Tuning an antibody Fv against a bacterial GreA/GreB domain

The starting design was an antibody Fv modelled against the helices of a bacterial protein containing a transcription elongation factor GreA/GreB N-terminal domain. All structures and binding effects here were computed, not measured.

Target sequence: MEKLSISDWKKKLKMLEEEDLPKAMARVGESASTGDWNENAEFEDAERQLEVIRQRINDIRSLIKSLEAKKKK

Starting design: VH: QVQLQESGPGLVKPSETLSLTCTVSGFSMILYFLHWVRQAPGKGLEWLGVIYGFGVPHYNTPFTSRLTISVDTSKNQFSLKLSSVTAADTAVYYCARSLVTYFDHWGQGTLVTVSS VL: EIVLTQSPDFQSVTPKEKVTITCRASQSVRKRLHWYQQKPDQSPKLLIKHASELMSGIPSRFSGSGSGTDFTLTINSLEAEDAATYYCQQGSGFPFTFGQGTKLEIK

Co-folded model of the target and the binder:
Amino acid sequence: MEKLSISDWKKKLKMLEEEDLPKAMARVGESASTGDWNENAEFEDAERQLEVIRQRINDIRSLIKSLEAKKKK
Amino acid sequence: QVQLQESGPGLVKPSETLSLTCTVSGFSMILYFLHWVRQAPGKGLEWLGVIYGFGVPHYNTPFTSRLTISVDTSKNQFSLKLSSVTAADTAVYYCARSLVTYFDHWGQGTLVTVSS
Amino acid sequence: EIVLTQSPDFQSVTPKEKVTITCRASQSVRKRLHWYQQKPDQSPKLLIKHASELMSGIPSRFSGSGSGTDFTLTINSLEAEDAATYYCQQGSGFPFTFGQGTKLEIK
């Protein structure tokens, strides 16, 4: 944990924003496109996963901001 | 501050292609679902379609043969093209974003009139 | 596609009165039913998400209820600024659809 630099966290953030999030959004979109509303458990699961990824992005952004503020005056 | 703004010609001739651009600021486009919605004068709201991820679109069924939605992340823009327009396509066109299921921010809207 | 039917289409109301608008879905949308206010020449404004969750900055006189197919938007004490058209919208899957709208006017 203490071994991760600001650069390491930014690299993780980039992967979340450019790879993980678009994939989760694609899963939501594919699930939303099915015609079976009564059995749309895939949509509900995909929606929950997407919210988890967005929360991780927000947490890492806050951590980077905190670390950058600590590094300078 | 999240902002969406439609731009494009306000007058389009019948049988031609209606082309609009939504320019966004204050958020990263890849993080959201990006939609076009229209409203004919004096009428209700009609969802046209969405684009998300790295350019995956989904169109409302009546529009699948005429509508193209595209995205240019380098310009912070997404676009609508509606071909073979008629007077029935006269409407205020809105761009909007959603987190998933609801539209939390909308553009101002732009009136497009289809007339000779 | 899921059809949303609002009632009434139009209502002329006296200030301070309670107003109730209904939205019925042709099949269950669970709680993925959202309410918008649209004033003349303006874009829609999100009031309530997920049937009952009031958005930040929206007056507490607005409330929503329901789940499944039957939903209600309530304005507990109507103010003049509430004259607008109100739309329900389902987000249970594509295509997203809107109710036909309910126009409220001041008597």

Numbering is sequential along each chain, not by an antibody scheme. Binder residues carry VH or VL, and unprefixed residues are the target's.

VH Ile30, VH Leu31, VH Phe33 and VH Tyr52 covered a largely nonpolar stretch that included Leu21, Met25 and Val28. Two VH backbone hydrogen bonds held Arg54, and VH Val100 lay against Phe43 and Glu47. VL Arg30 and VL Arg32 formed salt bridges at the acidic Glu44/Glu47 patch, while VL Phe94 met Ala32.

1. The VL p.Arg32Ser/p.Gly91Arg form was predicted to grip the target less tightly than the start. VL Ser32 gave up the arginine's packing on Phe43 and its salt bridges to Glu44 and Glu47, and VH His58 lost Ser33. VL Arg91 reached Phe43, apparently too little compensation.

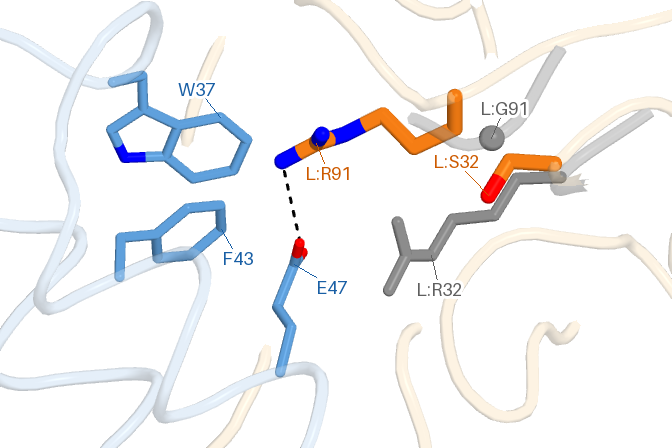
VL p.Arg32Ser/p.Gly91Arg near Trp37, Phe43 and Glu47, with the old binder overlaid on the new pose (old side chains gray, new orange, target blue). These views use one predicted model apiece and draw its polar contacts as dashes; only those that persist from model to model count as bonds in the text.

2. If VH p.Ile30Val/p.Tyr32Phe were made, binding would probably be compromised. In CDR-H1, the shorter VH Val30 left Glu17 and only grazed Leu21 and Met25, while either ring at VH 32 stayed marginal. Lost reach is a plausible cause, though the edits were not separated.

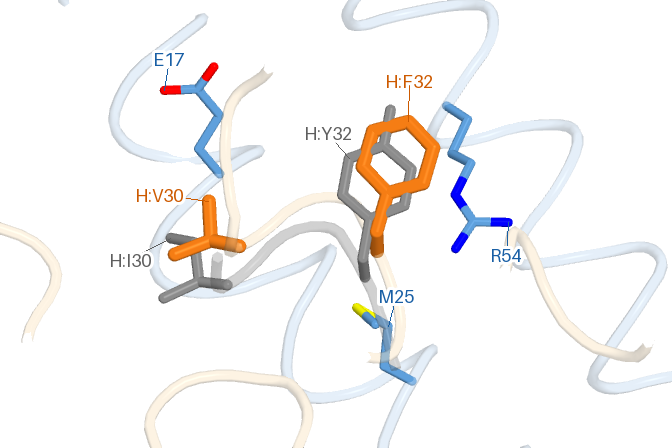
VH p.Ile30Val/p.Tyr32Phe beside Glu17, Met25 and Arg54.

3. VH p.Leu99Glu/VL p.Phe94Tyr made for a better predicted binder and became the running best. VL Tyr94, in CDR-L3, kept the backbone bond to Ala32 and added Gly29, while VH Phe54 gained Glu17. VH Glu99 kept its backbone bond to Arg54 but lost the packing and sat near like-charged Glu51. The added contacts may have outweighed those costs.

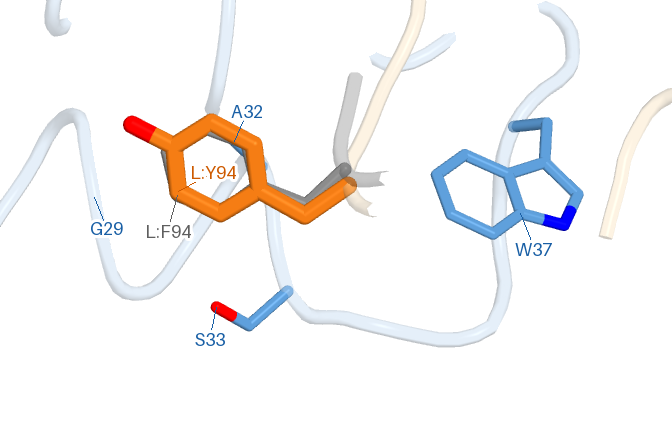
VL p.Phe94Tyr with Gly29, Ala32, Ser33 and Trp37.

4. Modelling VH p.Thr101Ser/VL p.Arg32Tyr suggested better binding, and both edits were carried forward. In CDR-L1, VL Tyr32 replaced the salt bridge to Glu47 with a hydrogen bond and rested on Phe43 and Glu44. A ring with a polar tip may suit this aromatic, acidic patch. VH Ser101 let go of Phe43, and its share of the result is unknown.

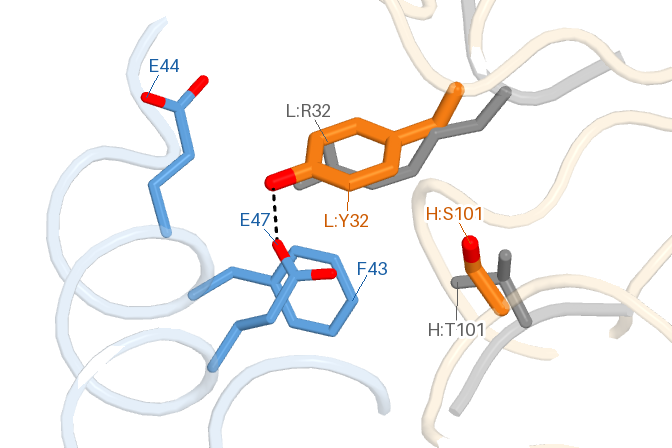
VH p.Thr101Ser/VL p.Arg32Tyr at Phe43, Glu44 and Glu47.

5. The VH p.Leu31Arg/p.Phe54Leu form was expected to hold less tightly than the running best. VH Arg31 gained a hydrogen bond to Asn58, but lost packing on Arg54 and Ile57 and brought positive charge close to Arg61. VH Leu54 fell away from Pro22. Lost packing and repulsion could both have contributed.

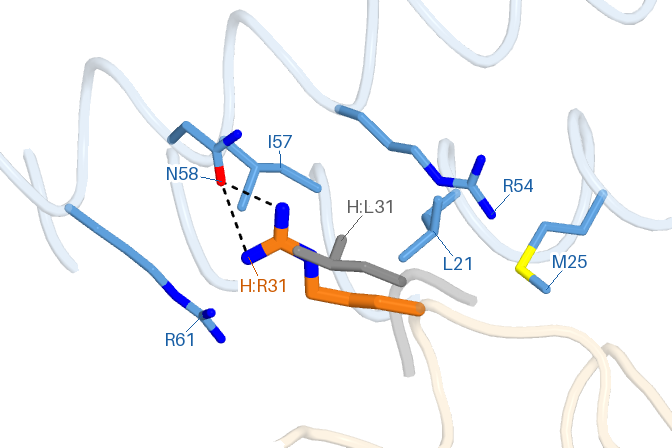
VH p.Leu31Arg among Leu21, Arg54, Ile57, Asn58 and Arg61.

6. With VH p.Glu99Asn/VL p.Ser92Ala, binding would probably be about the same, so the running best stood. VH Asn99 removed the like charge near Glu51 and kept the backbone bond to Arg54, which needs no particular side chain. VL 92 only brushed Trp37 and Phe43, before and after.

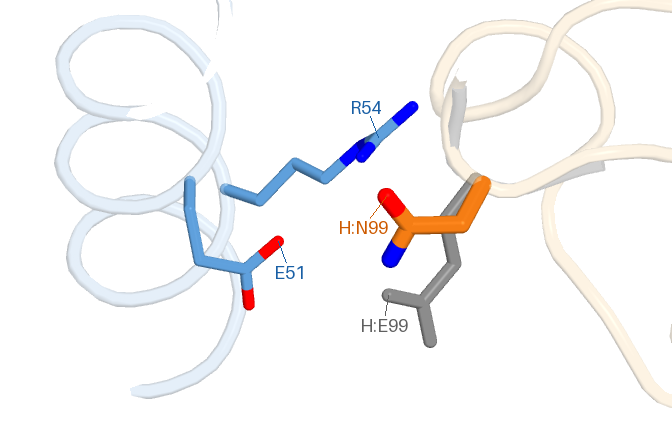
VH p.Glu99Asn beside Glu51 and Arg54.

7. VH p.Phe54Leu/p.Val100Tyr made for a far worse predicted binder. In CDR-H3, VH Tyr100 kept Glu47 but lost Phe43, and VH Leu54 again left Pro22. VH Ser28 lost its hydrogen bond to Arg61, and VH Ile30 came off Glu17 and Leu21. The bulky ring may have shifted the heavy chain's seating.

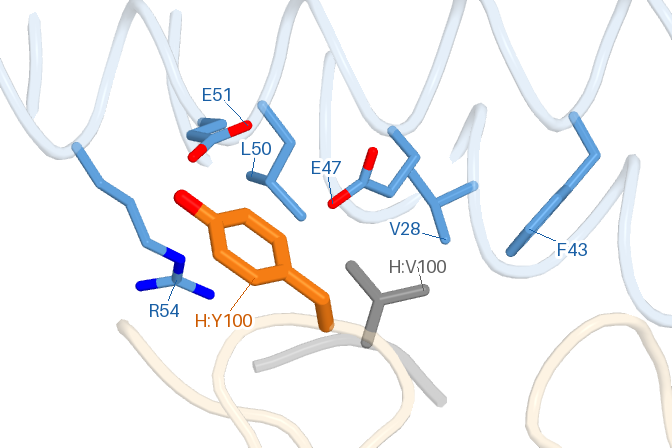
VH p.Val100Tyr among Val28, Phe43, Glu47 and Leu50.

8. Modelling VH p.His58Tyr/VL p.Tyr94Phe suggested essentially unchanged binding, and neither edit was kept. VH Tyr58 touched Ser33 without the histidine's hydrogen bond, while VL Phe94 lost Gly29 but retained Ala32. This cautions against crediting VL Tyr94 alone for variant 3.

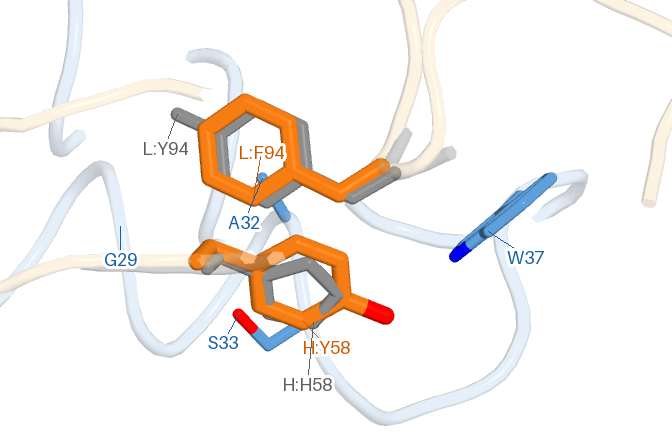
VH p.His58Tyr/VL p.Tyr94Phe with Gly29, Ala32, Ser33 and Trp37.

9. The VH p.Tyr52Asp/p.Glu99Asp form was predicted to grip about as tightly as the running best, which stayed. In CDR-H2, VH Asp52 kept Met25 but lost the packing and hydrogen bond to Ala26. Neighbours perhaps compensated, as VH Phe54 gained Leu21 and Met25 and VH His58 gained Gly29. VH Asp99 still held Arg54, with its charge now near Glu47.

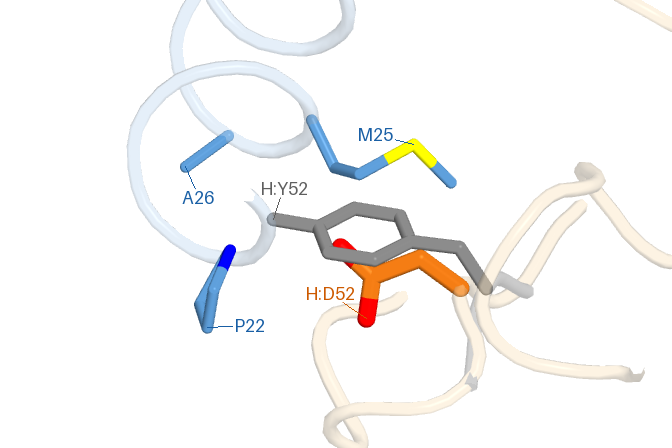
VH p.Tyr52Asp facing Pro22, Met25 and Ala26.

10. If VH p.Glu99Gln/VL p.Gly91Trp were made, binding would probably suffer. VH Gln99 added a hydrogen bond to Arg54, and VL Trp91 reached Val28 and Ala32. However, VH His58 lost its bond to Ser33, VL Ile2 left Trp37, and VL Tyr32 left Glu44. As in variant 1, a large replacement for VL Gly91 may have displaced useful contacts.

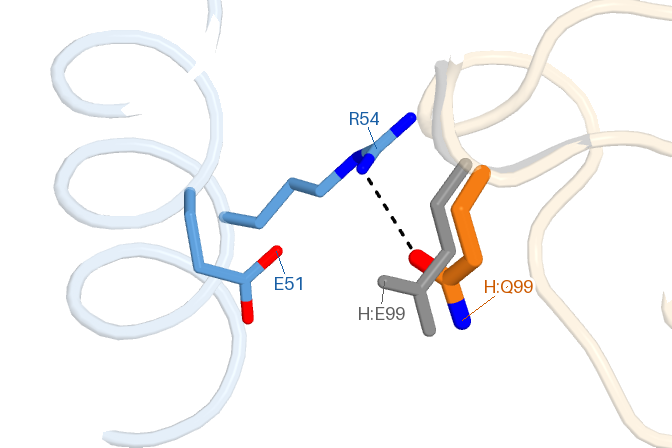
VH p.Glu99Gln next to Glu51 and Arg54.

11. VH p.Phe54Tyr/VL p.Arg30Lys made for little change in predicted binding and was not retained. VH Tyr54 stayed on Pro22 and added a hydrogen bond to the Glu17 backbone. VL Lys30 preserved the salt bridge to Glu44 without the arginine's packing. Keeping a ring and a positive charge seemed sufficient.

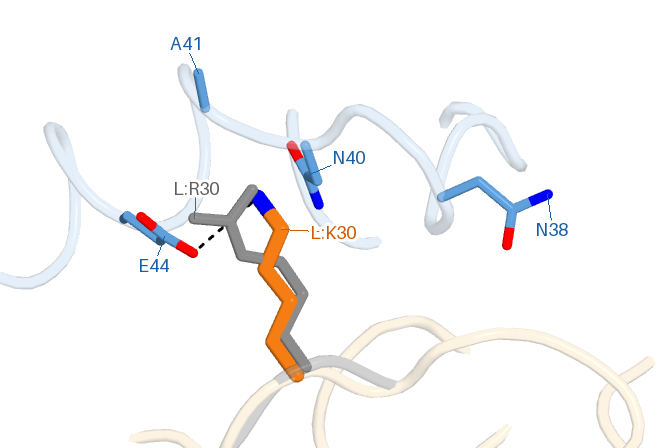
VL p.Arg30Lys near Asn38, Asn40, Ala41 and Glu44.

12. Modelling VH p.Ser28Gln/p.Val100Lys suggested far poorer binding. VH Gln28 maintained the hydrogen bond to Arg61. VH Lys100 formed a salt bridge with Glu51 but abandoned Phe43 and Glu47, while VH Ile30 again lost Glu17 and Leu21. The resemblance to variant 7 points to a need for a compact side chain at VH 100.

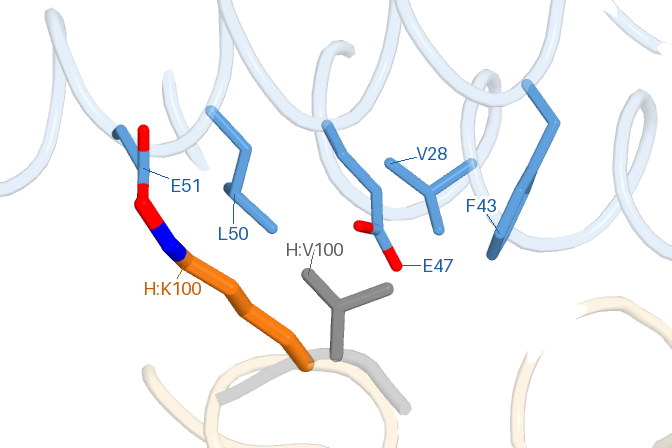
VH p.Val100Lys among Phe43, Glu47, Leu50 and Glu51.

13. The VH p.Leu31Glu/VL p.Ser28Asn form was predicted to grip less tightly. VH Glu31 paired with Arg61, but approached like-charged Glu17 and gave up packing on Arg54 and Ile57. VH Ser28 lost its own bond to Arg61, and VL Asn28 remained peripheral. With both charges now tried at VH 31, nonpolar leucine looked the better fit.

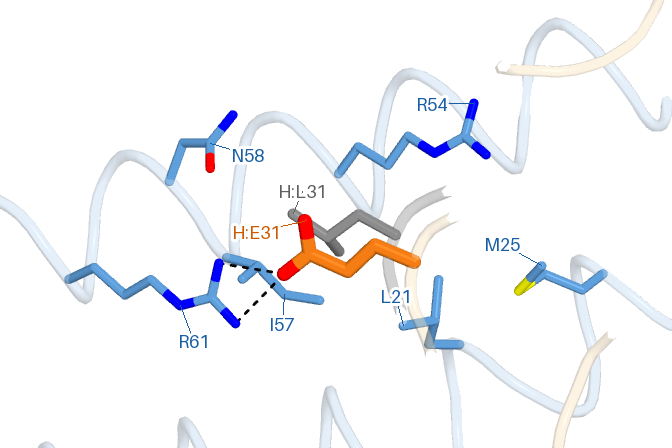
VH p.Leu31Glu with Leu21, Arg54, Ile57 and Arg61.

14. With VH p.Tyr52Trp/VL p.Lys31Tyr, binding would probably be weakened. VH Trp52 kept Met25 and Ala26, added Gly29, and moved its hydrogen bond from the backbone of Ala26 to that of Met25. VL Tyr31 skimmed Glu44 and Glu47, where the lysine had made no lasting contact. These contacts do not explain the decline.

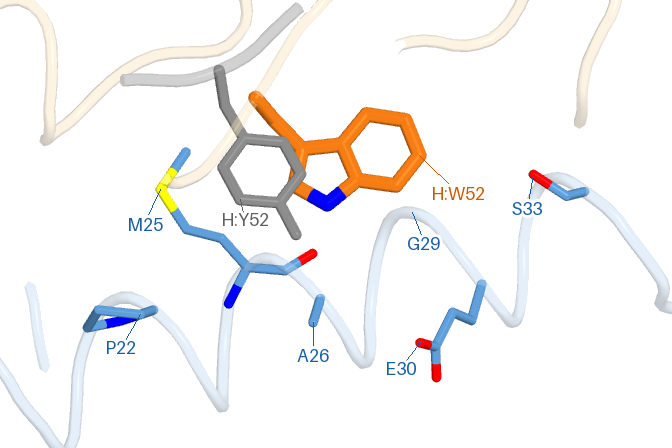
VH p.Tyr52Trp against Met25, Ala26 and Gly29.

15. VH p.Tyr52Asn/VL p.Ser92Ala made for a better predicted binder and became the running best. VH Asn52 kept Met25 and released Ala26, while VH Phe54 gained Leu21 and VH His58 gained Gly29. VL Ala92 stayed at the fringe. A smaller VH 52 may let its neighbours settle closer, although aspartate brought similar contacts without a net gain in variant 9, so charge or the partner edits may also matter.

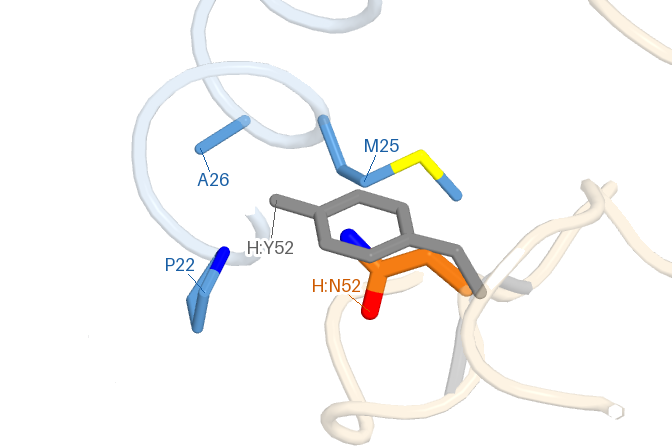
VH p.Tyr52Asn facing Pro22, Met25 and Ala26.

Variant 15 was the overall best, with far better predicted binding than the start and a confidently modelled interface. It carried VH p.Tyr52Asn/p.Leu99Glu/p.Thr101Ser and VL p.Arg32Tyr/p.Ser92Ala/p.Phe94Tyr.

Final design: VH: QVQLQESGPGLVKPSETLSLTCTVSGFSMILYFLHWVRQAPGKGLEWLGVINGFGVPHYNTPFTSRLTISVDTSKNQFSLKLSSVTAADTAVYYCARSEVSYFDHWGQGTLVTVSS VL: EIVLTQSPDFQSVTPKEKVTITCRASQSVRKYLHWYQQKPDQSPKLLIKHASELMSGIPSRFSGSGSGTDFTLTINSLEAEDAATYYCQQGAGYPFTFGQGTKLEIK

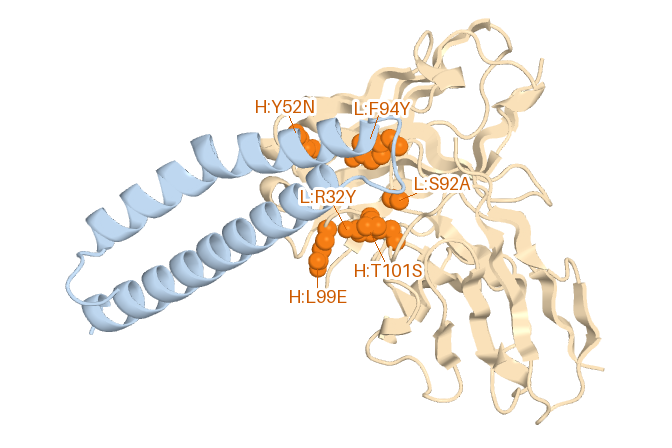
The final complex, with the target pale blue, the binder pale orange and side chains that differ from the start as orange spheres.

Because edits came in pairs, what this target wants at each position remains an inference. Along Leu21, Pro22, Met25 and Val28, the predictions favored nonpolar cover from VH Ile30, VH Leu31, VH Phe33 and an aromatic VH 54, beside a small, neutral VH Asn52. Around Phe43, Glu44 and Glu47, they favored compact VH Val100, VL Tyr32 and a positive charge at VL 30. Backbone bonds held Arg54 through VH 31 and VH 99, and Ala32 through VL 94. Several polar side chains served at VH 99, as did either phenylalanine or tyrosine at VL 94.

The predictions argued against bulky or charged replacements for VH Val100 above all, and also against charge at VH 31, large residues at VL 91 and shortening VH Ile30. New salt bridges did not rescue variants that gave up nonpolar packing.